# Antibody Variants Against an ANR Family Transcriptional Regulator

The target is an ANR family transcriptional regulator from Pasteurellaceae.

Target sequence: MNDELAAISASYAQHNRYQHYAEKAVEAERKGNYKEAQDHWEVAKLSAKKTANRDWAEQRAEFCKRMHNKPF

Starting antibody Fv, with VH and VL each numbered sequentially: VH: QVQLVQSGAEVKKPGASVKVSCKASGYTFTDYFIEWVRQAPRQGLEWMGEILPKNGVTQLNQKFKDRVTMTRDTSTSTVYMELSSLRSEDTAVYYCARFDRLFALDYWGQGTLVTVSS VL: DIVMTQTPLSLSVTPGQPASISCRSSQYLVPRDGDTFLYWYLHKPGQPPQLLIYEASNRASGVPDRFSGSGSGTDFTLKISRVEAEDVGVYYCMQMLKHPITFGGGTKVEIK

The two are predicted to dock like this:
């Protein structure tokens, strides 16, 4: 989680809409709030012009969805 | 054909609240941000905030954050903007607009005039 | 907040003559990889705003080719090669890079 946050921050020199929503999603993941994290990755995905960012946000949203839905 | 149809004009007194609706049709409602933009008389355009209907996540202009609420009802494909503690300077035409995949506001509602007067 | 500054505030143009509108942003609107978050809208009397140009230079669907946009970084221009009566209204630039989304102050175009 800390490494992932650092990687997101290093990838962006400016705070844009995608980064804004992605940082909110990472913060929610760090706190274990996986529904909130999923929701923010979904908005980050729709805020991303670059395919790499969109695909990353989609992968993270799916991960958070699985974490939220875990039976244990 | 994408369409955004807003609720009708309203006259309010200072201190009241107004809730404007924006009903969407002709596209997958949950997949696009809806932006709210207003224009006071003889003024430019001012962004108020956005909502993603899929999950209700919002970002509000800090200028209004204590007074504005944005919600949606996916069963009726409708978003709402509520502005509280109305002042005379809140007299404006309020627009909803769809944020498209080109990051543009491609379809706009017809506008809702809100008049705040004593 | 990103400040968008438009000049001139108004234009009075003889039909058939060109018009040029400038928009300057207080911050770069191009992230590192070249996508541009600058948009132009026309607000005609009695109508909602309509999209003319997306990403600084691309005409929206149905927009006549007399409209063109250019610029990068912080300096952007909308040109109308031959102004027609239907082009009357207020033109706004908008940035979609950062919250809050902000508009230029507008440029009113009239026919003289």
């Amino acid at each position: 989680m800390n490494d992932e946050l650092a990687a997101i921050s290093a990838s962006y020199a400016q705070h844009n809409r995608y980064q804004h929503y992605a940082e909110k999603a990472v913060e929610a993941e760090r706190k274990g709030n996986y529904k909130e994290a999923q929701d923010h990755w979904e908005v980050a995905k729709l805020s991303a012009k670059k395919t790499a960012n969109r695909d990353w946000a989609e992968q993270r949203a799916e991960f958070c969805k699985r974490m939220h839905n875990k039976p244990f | 054909q994408v369409q955004l149809v807003q609720s009708g004009a309203e006259v309010k007194k200072p201190g009241a609240s107004v809730k404007v609706s924006c009903k969407a049709s002709g596209y997958t409602f949950t997949d696009y941000f809806i932006e709210w933009v207003r224009q006071a008389p003889r003024q430019g355009l001012e962004w108020m905030g956005e909502i993603l209907p899929k999950n209700g996540v919002t970002q509000l202009n800090q200028k209004f954050k204590d007074r504005v609420t944005m919600t949606r009802d996916t069963s009726t494909s409708t978003v709402y903007m509520e502005l509280s503690s109305l002042r005379s300077e809140d007299t404006a035409v309020y627009y909803c607009a769809r944020f498209d995949r080109l990051f543009a506001l491609d379809y706009w509602g017809q506008g809702t005039l809100v008049t705040v007067s004593s | 907040d990103i400040v968008m500054t438009q000049t001139p505030l108004s234009l009075s143009v003889t039909p058939g003559q060109p018009a040029s509108i400038s928009c300057r942003s207080s911050q770069y609107l191009v992230p590192r990889d070249g996508d541009t978050f600058l948009y132009w809208y026309l607000h005609k009397p009695g109508q909602p705003p309509q999209l003319l140009i997306y990403e600084a230079s691309n005409r929206a669907s149905g927009v006549p080719d007399r409209f063109s946009g250019s610029g990068s970084g912080t300096d952007f221009t909308l040109k109308i090669s031959r102004v027609e009566a239907e082009d009357v209204g207020v033109y706004y630039c908008m940035q979609m890079l950062k919250h809050p989304i902000t508009f230029g102050g507008g440029t009113k175009v009239e026919i003289k």

All structures and binding effects described here are computed predictions that await experimental testing.

## Mutant 1

VH Phe33 to Tyr in CDR-H1, together with VH Leu52 to Ile in CDR-H2, is predicted to bind far worse than the starting design, which remains the template. Both original side chains rest against Val43 and Leu46 on a target helix, and VH Phe33 also meets target Tyr21. The mutant cannot be placed reliably, so the effects of the added hydroxyl and the altered branching are unresolved.

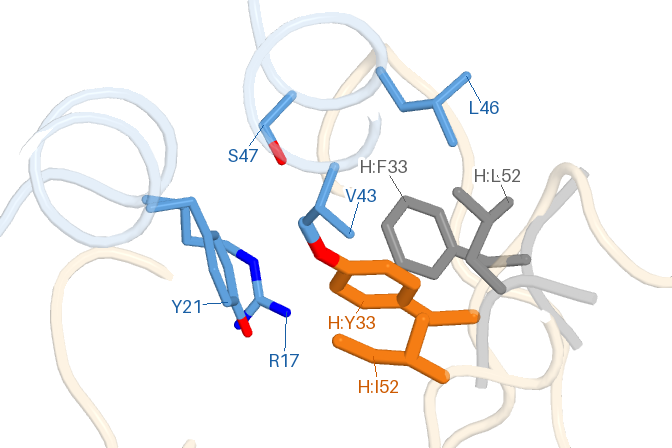
VH Phe33 to Tyr and Leu52 to Ile, with old side chains in gray, new ones in orange, and target Tyr21, Val43 and Leu46 in blue. Dashes in these pictures mark polar contacts in a single prediction; only those that persist from model to model count as bonds in the text.

## Mutant 2

Changing VH Asn55 to Val and VH Val57 to Phe, both in CDR-H2, is expected to reduce affinity. In the template, VH Asn55 hydrogen-bonds to the backbone of target Asp39, while VH Val57 lies against target Asp39, His40 and Val43. No dependable pose emerges, but a valine side chain cannot make that bond, and phenylalanine may crowd the helix. Neither is kept.

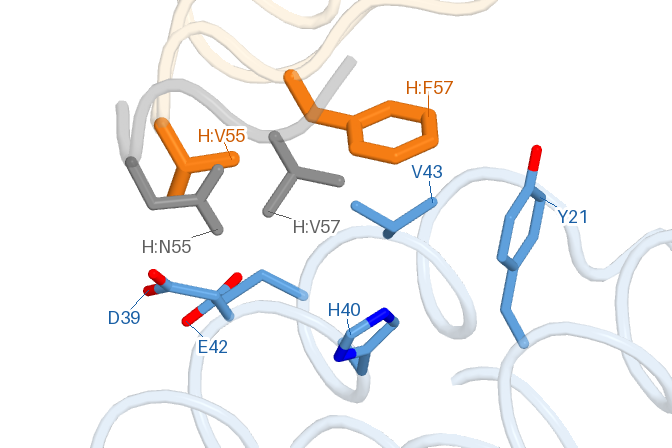
VH Asn55 to Val and Val57 to Phe beside target Asp39, His40 and Val43.

## Mutant 3

VH Phe33 to Glu, paired with VL Tyr28 to Leu in CDR-L1, is predicted to be very harmful and is discarded. VL Tyr28 only grazes target Gln14, whereas VH Phe33 covers a largely hydrophobic patch. Burying a charge there could be costly, although the binding geometry is uncertain and neither substitution is tested alone.

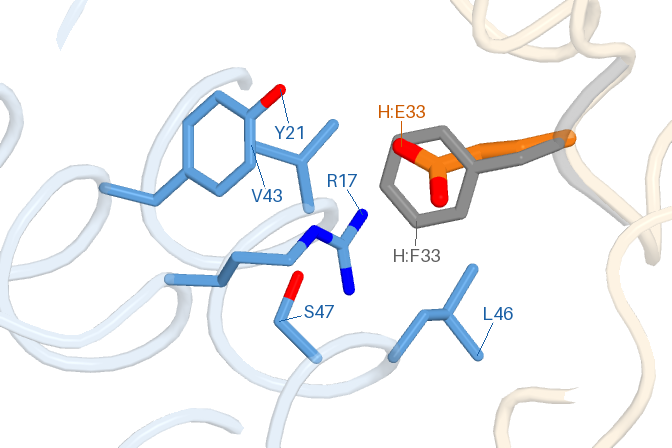
VH Phe33 to Glu, laid onto the template's pose, with target Tyr21, Val43 and Leu46.

## Mutant 4

Combining VH Phe33 to Tyr with VL His99 to Pro in CDR-L3 is predicted to be harmless but no improvement, so the template stands. The tyrosine retains contact with target Val43 and Leu46 and hydrogen-bonds to target Ser47 and the Val43 backbone. The proline gives up the histidine's hydrogen bond to target Arg17 and its contact with Tyr21. Gains may offset losses. Since tyrosine is tolerated here, suspicion in mutant 1 shifts toward VH Ile52 or that particular pairing.

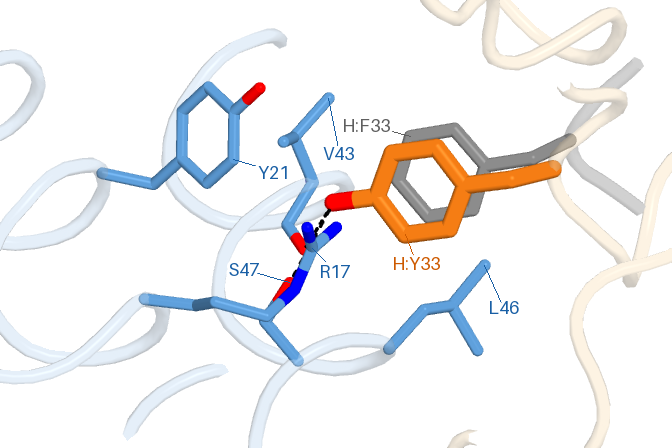
VH Phe33 to Tyr near target Val43, Leu46 and Ser47.

## Mutant 5

With VL Leu97 to Asp alone, in CDR-L3, predicted affinity decreases sharply. The leucine, which is retained, sits against target Asn16, and its backbone hydrogen-bonds to that of target Arg17. A carboxylate may be hard to desolvate here or may disturb the loop, but there is no trustworthy model of the mutant complex to confirm this.

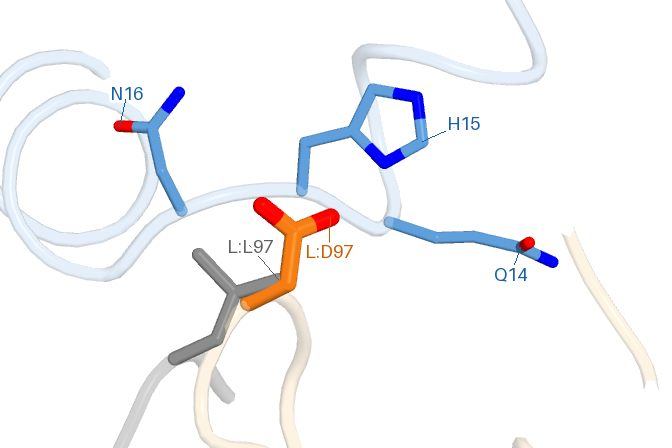
VL Leu97 to Asp with target Gln14, His15 and Asn16.

## Mutant 6

VL Tyr28 to Phe with VL His99 to Arg is predicted to destabilize the complex severely, and the template is unchanged. The first substitution removes a peripheral hydroxyl, while the second replaces a hydrogen-bond partner of target Arg17 with a long cation. Repulsion or crowding would fit the tolerance of proline in mutant 4, though no reliable pose supports this inference.

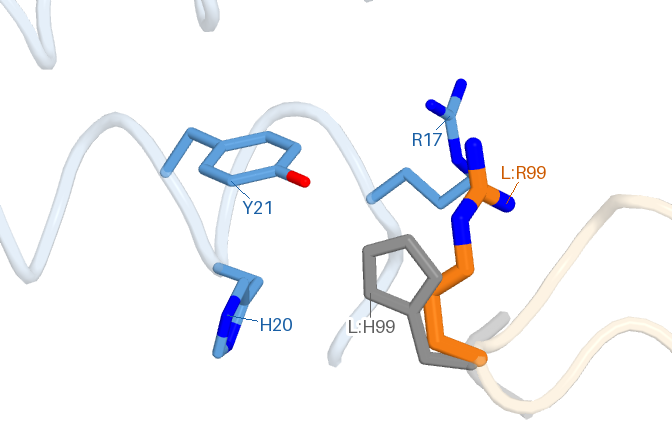
VL His99 to Arg, superimposed on the template's pose, with target Arg17, His20 and Tyr21.

## Mutant 7

VL Phe37 to Glu, in CDR-L1, is predicted to stabilize the complex, and this mutant becomes the template. Where the ring merely leans on target Lys49, glutamate forms a salt bridge. This loop lysine already pairs with VL Glu55 in the starting design, so the gain probably reflects better charge complementarity. In CDR-H3, VH Arg101 gains a hydrogen bond to the backbone of target Ala48, while VH Phe103 loses contact with target Ser47, Ala48 and Lys49.

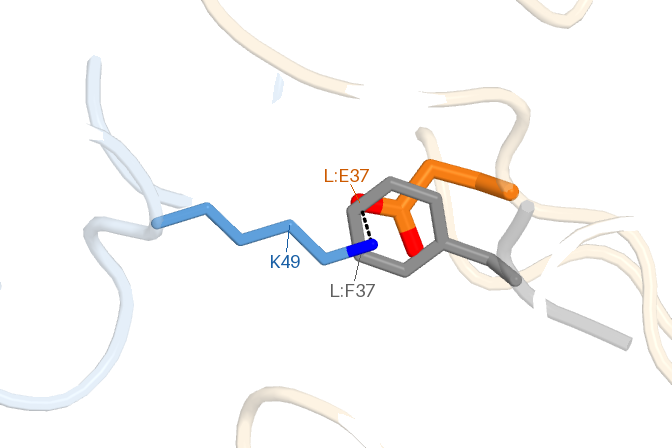
VL Phe37 to Glu beside target Lys49.

## Mutant 8

VH Phe33 to Thr plus VH Val57 to His is predicted to bind worse and is not carried forward. Threonine trades the ring's hydrophobic contacts for a hydrogen bond to target Arg17. Histidine bonds to target His40 but loses the valine's contact with Val43, and VH Asn55 loses its bonds to target Asp39 and Glu42. The new polar contacts, including a salt bridge from VH Lys54 to target Glu42, apparently fail to repay these losses.

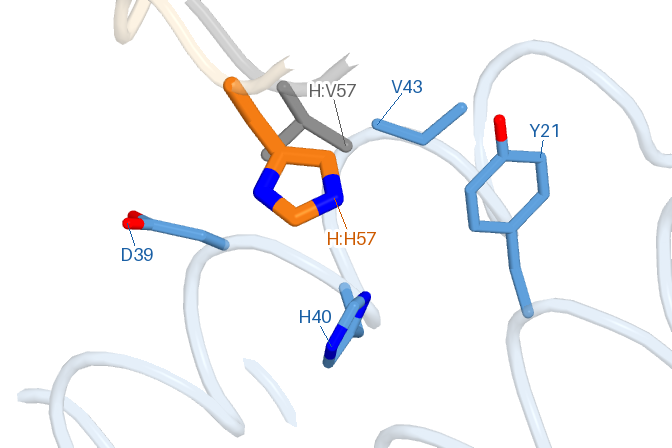
VH Val57 to His with target Asp39, His40 and Val43.

## Mutant 9

Two CDR-L1 substitutions, VL Tyr28 to Ser and VL Pro31 to Asp, are expected to enhance affinity, and both enter the template. VL position 28 stays marginal, brushing target Ala7 before and Ala13 after. The aspartate settles against target Asn16, which the proline scarcely reaches, and neighboring VL Arg32 gains a hydrogen bond to target Gln19. Removing proline may let the loop fit more closely, but the two contributions cannot be separated.

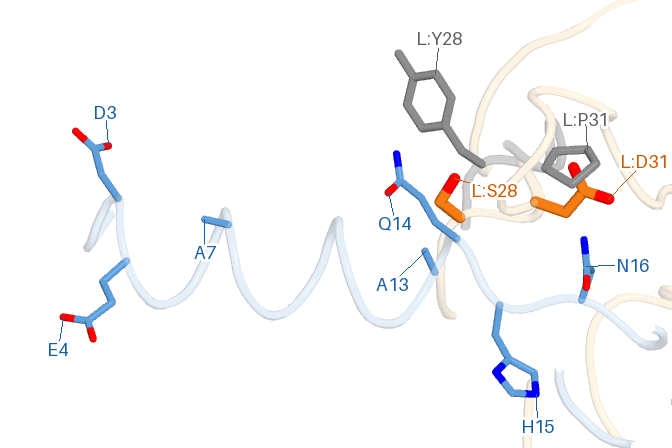
VL Tyr28 to Ser and Pro31 to Asp near target Ala7, Ala13 and Asn16.

## Mutant 10

With VH Phe33 to Gln and, in CDR-L1, VL Gln27 to Val, predicted affinity increases greatly, and both are adopted. VH Gln33 keeps contact with target Val43 while hydrogen-bonding to target Arg17 and Tyr21, and VH Glu35 gains a salt bridge to that arginine. VL position 27 goes from a faint touch on target Tyr12 to no persistent contact. The contacts suggest that replacing the ring improves the fit around target Arg17, although the gain belongs to the pair.

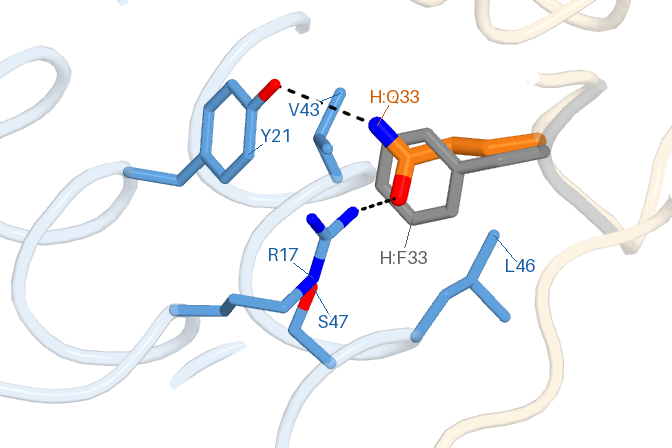
VH Phe33 to Gln with target Arg17, Tyr21 and Val43.

## Mutant 11

VL Glu55 to Asp in CDR-L2 and VL Ile101 to Leu in CDR-L3 leave predicted affinity about the same, so neither is adopted. The shorter acid still forms a salt bridge with target Lys49, suggesting that charge matters more than length here. Leucine, like isoleucine, only skims target Arg17.

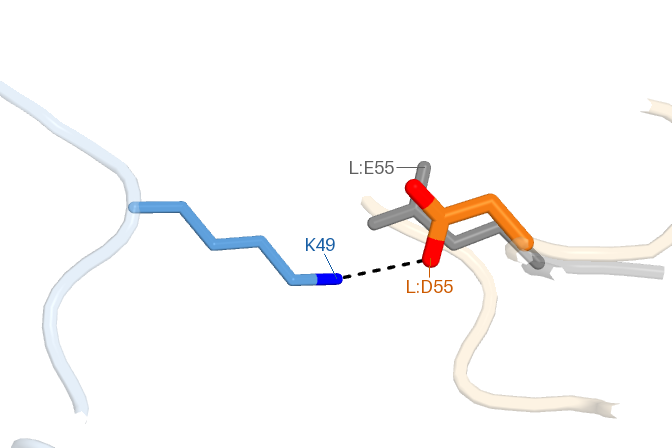
VL Glu55 to Asp beside target Lys49.

## Mutant 12

VH Val57 to Ile is predicted to be harmless, without benefit, and the template keeps valine. Both β-branched residues contact target Asp39, His40 and Val43. The extra carbon seems to fit without engaging anything new.

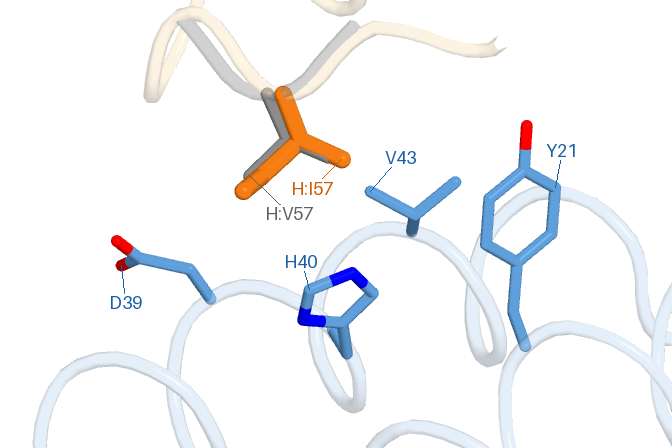
VH Val57 to Ile with target Asp39, His40 and Val43.

## Mutant 13

VH Phe99 to Met and VH Leu102 to Met, both in CDR-H3, are predicted to be neutral together and are not retained. VH Met99 lies against target Arg17 as the ring does, and VH position 102 remains at the fringe of target Lys49. VH Phe103 gains contacts with target Arg17, Ser47 and Lys49. These may balance the loss of the VH Glu35 salt bridge and of the VH Gln33 contacts with target Tyr21 and Val43.

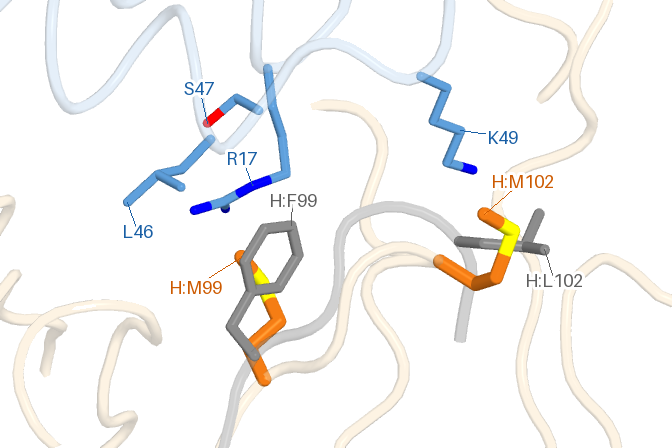
VH Phe99 to Met and Leu102 to Met near target Arg17 and Lys49.

## Mutant 14

VH Val57 to Ile, now with VL Leu97 to His, is predicted to bind about as well as the template, which stays in place. Isoleucine again preserves the valine's contacts. VL Leu97 has only a light hold on target His15, Asn16 and Arg17 in this template, whereas histidine contacts target Tyr12 and His15 and hydrogen-bonds to the Tyr12 backbone. These added contacts bring no evident advantage.

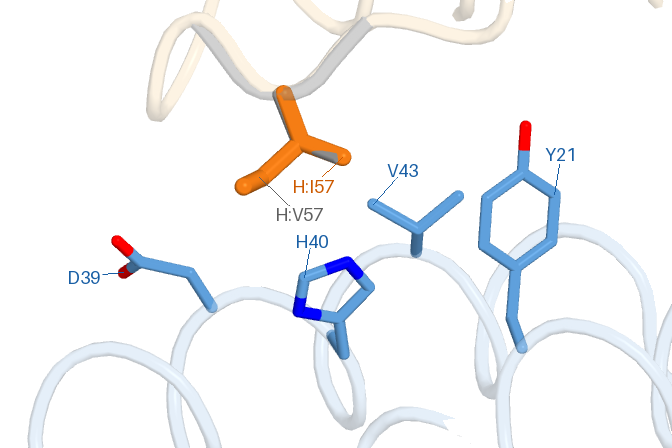
VH Val57 to Ile beside target Tyr21, Asp39, His40 and Val43.

## Mutant 15

VH Asn55 to Arg combined with VH Arg101 to Glu is expected to reduce affinity greatly and is set aside. Each makes a salt bridge, VH Arg55 with target Asp39 and VH Glu101 with target Arg54, the latter replacing a like-charge pairing. However, the original hydrogen bonds to the target backbone at Asp39, Leu46 and Ala48 disappear. VH Arg55 and Lys54 approach like charges at target Lys35 and Lys45, respectively, and VH Gln33 loses its contacts. The salt bridges appear insufficient to offset this wider disruption.

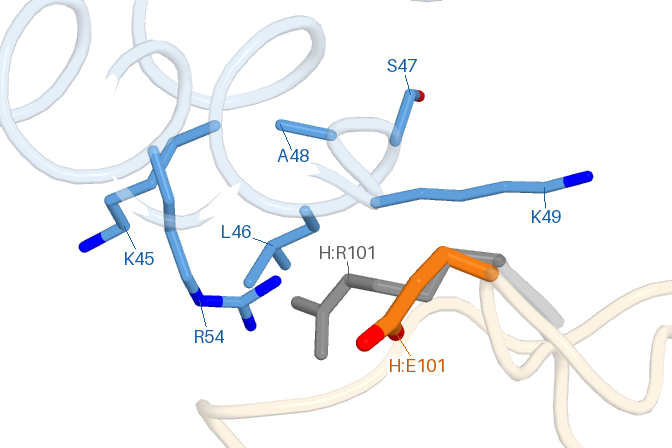
VH Arg101 to Glu with target Leu46, Ala48 and Arg54.

## Mutant 16

VH Gln33 to Leu with VL Arg32 to Ser is predicted to have little net effect, leaving the template as it is. Leucine keeps contact with target Val43 but cannot hydrogen-bond to Arg17 or Tyr21. Serine replaces the arginine's packing against target Gln14 and Gln19 with hydrogen bonds, the one to Gln14 running between backbones. Either these compensate, or the VH Gln33 bonds matter less than mutant 10 might suggest.

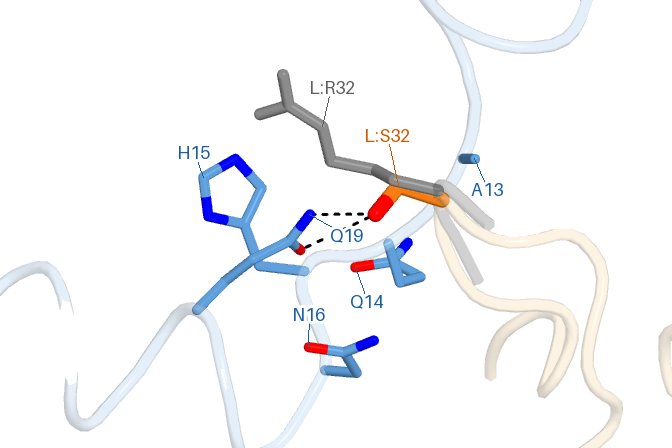
VL Arg32 to Ser near target Gln14 and Gln19.

## The final design and what the target favors

Mutant 10 is the best design overall and is predicted to bind far better than the start. It carries VH Phe33 to Gln together with VL Gln27 to Val, Tyr28 to Ser, Pro31 to Asp and Phe37 to Glu, and its interface is modelled with confidence.

Final sequence: VH: QVQLVQSGAEVKKPGASVKVSCKASGYTFTDYQIEWVRQAPRQGLEWMGEILPKNGVTQLNQKFKDRVTMTRDTSTSTVYMELSSLRSEDTAVYYCARFDRLFALDYWGQGTLVTVSS VL: DIVMTQTPLSLSVTPGQPASISCRSSVSLVDRDGDTELYWYLHKPGQPPQLLIYEASNRASGVPDRFSGSGSGTDFTLKISRVEAEDVGVYYCMQMLKHPITFGGGTKVEIK

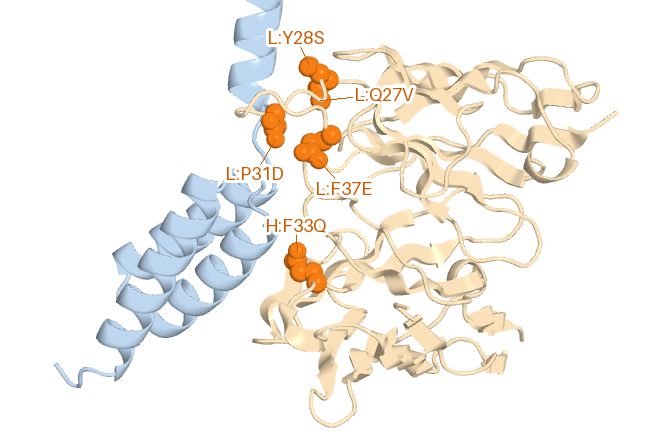
The final complex, with the target in pale blue, the binder in pale orange and side chains that differ from the start as orange spheres.

The predictions favor acidic partners for two basic target residues. Target Lys49 pairs with VL Glu37, the only substitution predicted to help in isolation, and with VL position 55, where either acid serves. Target Arg17 pairs with VH Glu35 and Glu50, hydrogen-bonds to VL His99, and is flanked by nonpolar VH Phe99 and VL Met96.

Along the target helix bearing Val43 and Leu46, the models favor leucine at VH 52 and valine or isoleucine at VH 57, with VH Asn55 and Arg101 bonding to the target backbone at either end. VH 33 appears best suited to an uncharged side chain that still reaches target Val43, such as glutamine or possibly leucine. Near target Asn16 they favor a polar CDR-L1, where VL Asp31 and Asp33 supply hydrogen bonds.

The clearest thing to avoid is aspartate at VL 97. On the less direct evidence of paired substitutions, the predictions also disfavor glutamate or threonine at VH 33, isoleucine at VH 52, aromatic rings at VH 57, arginine at VL 99, and giving up the hydrogen bonds from VH Asn55 and Arg101 to the target backbone, even in exchange for salt bridges.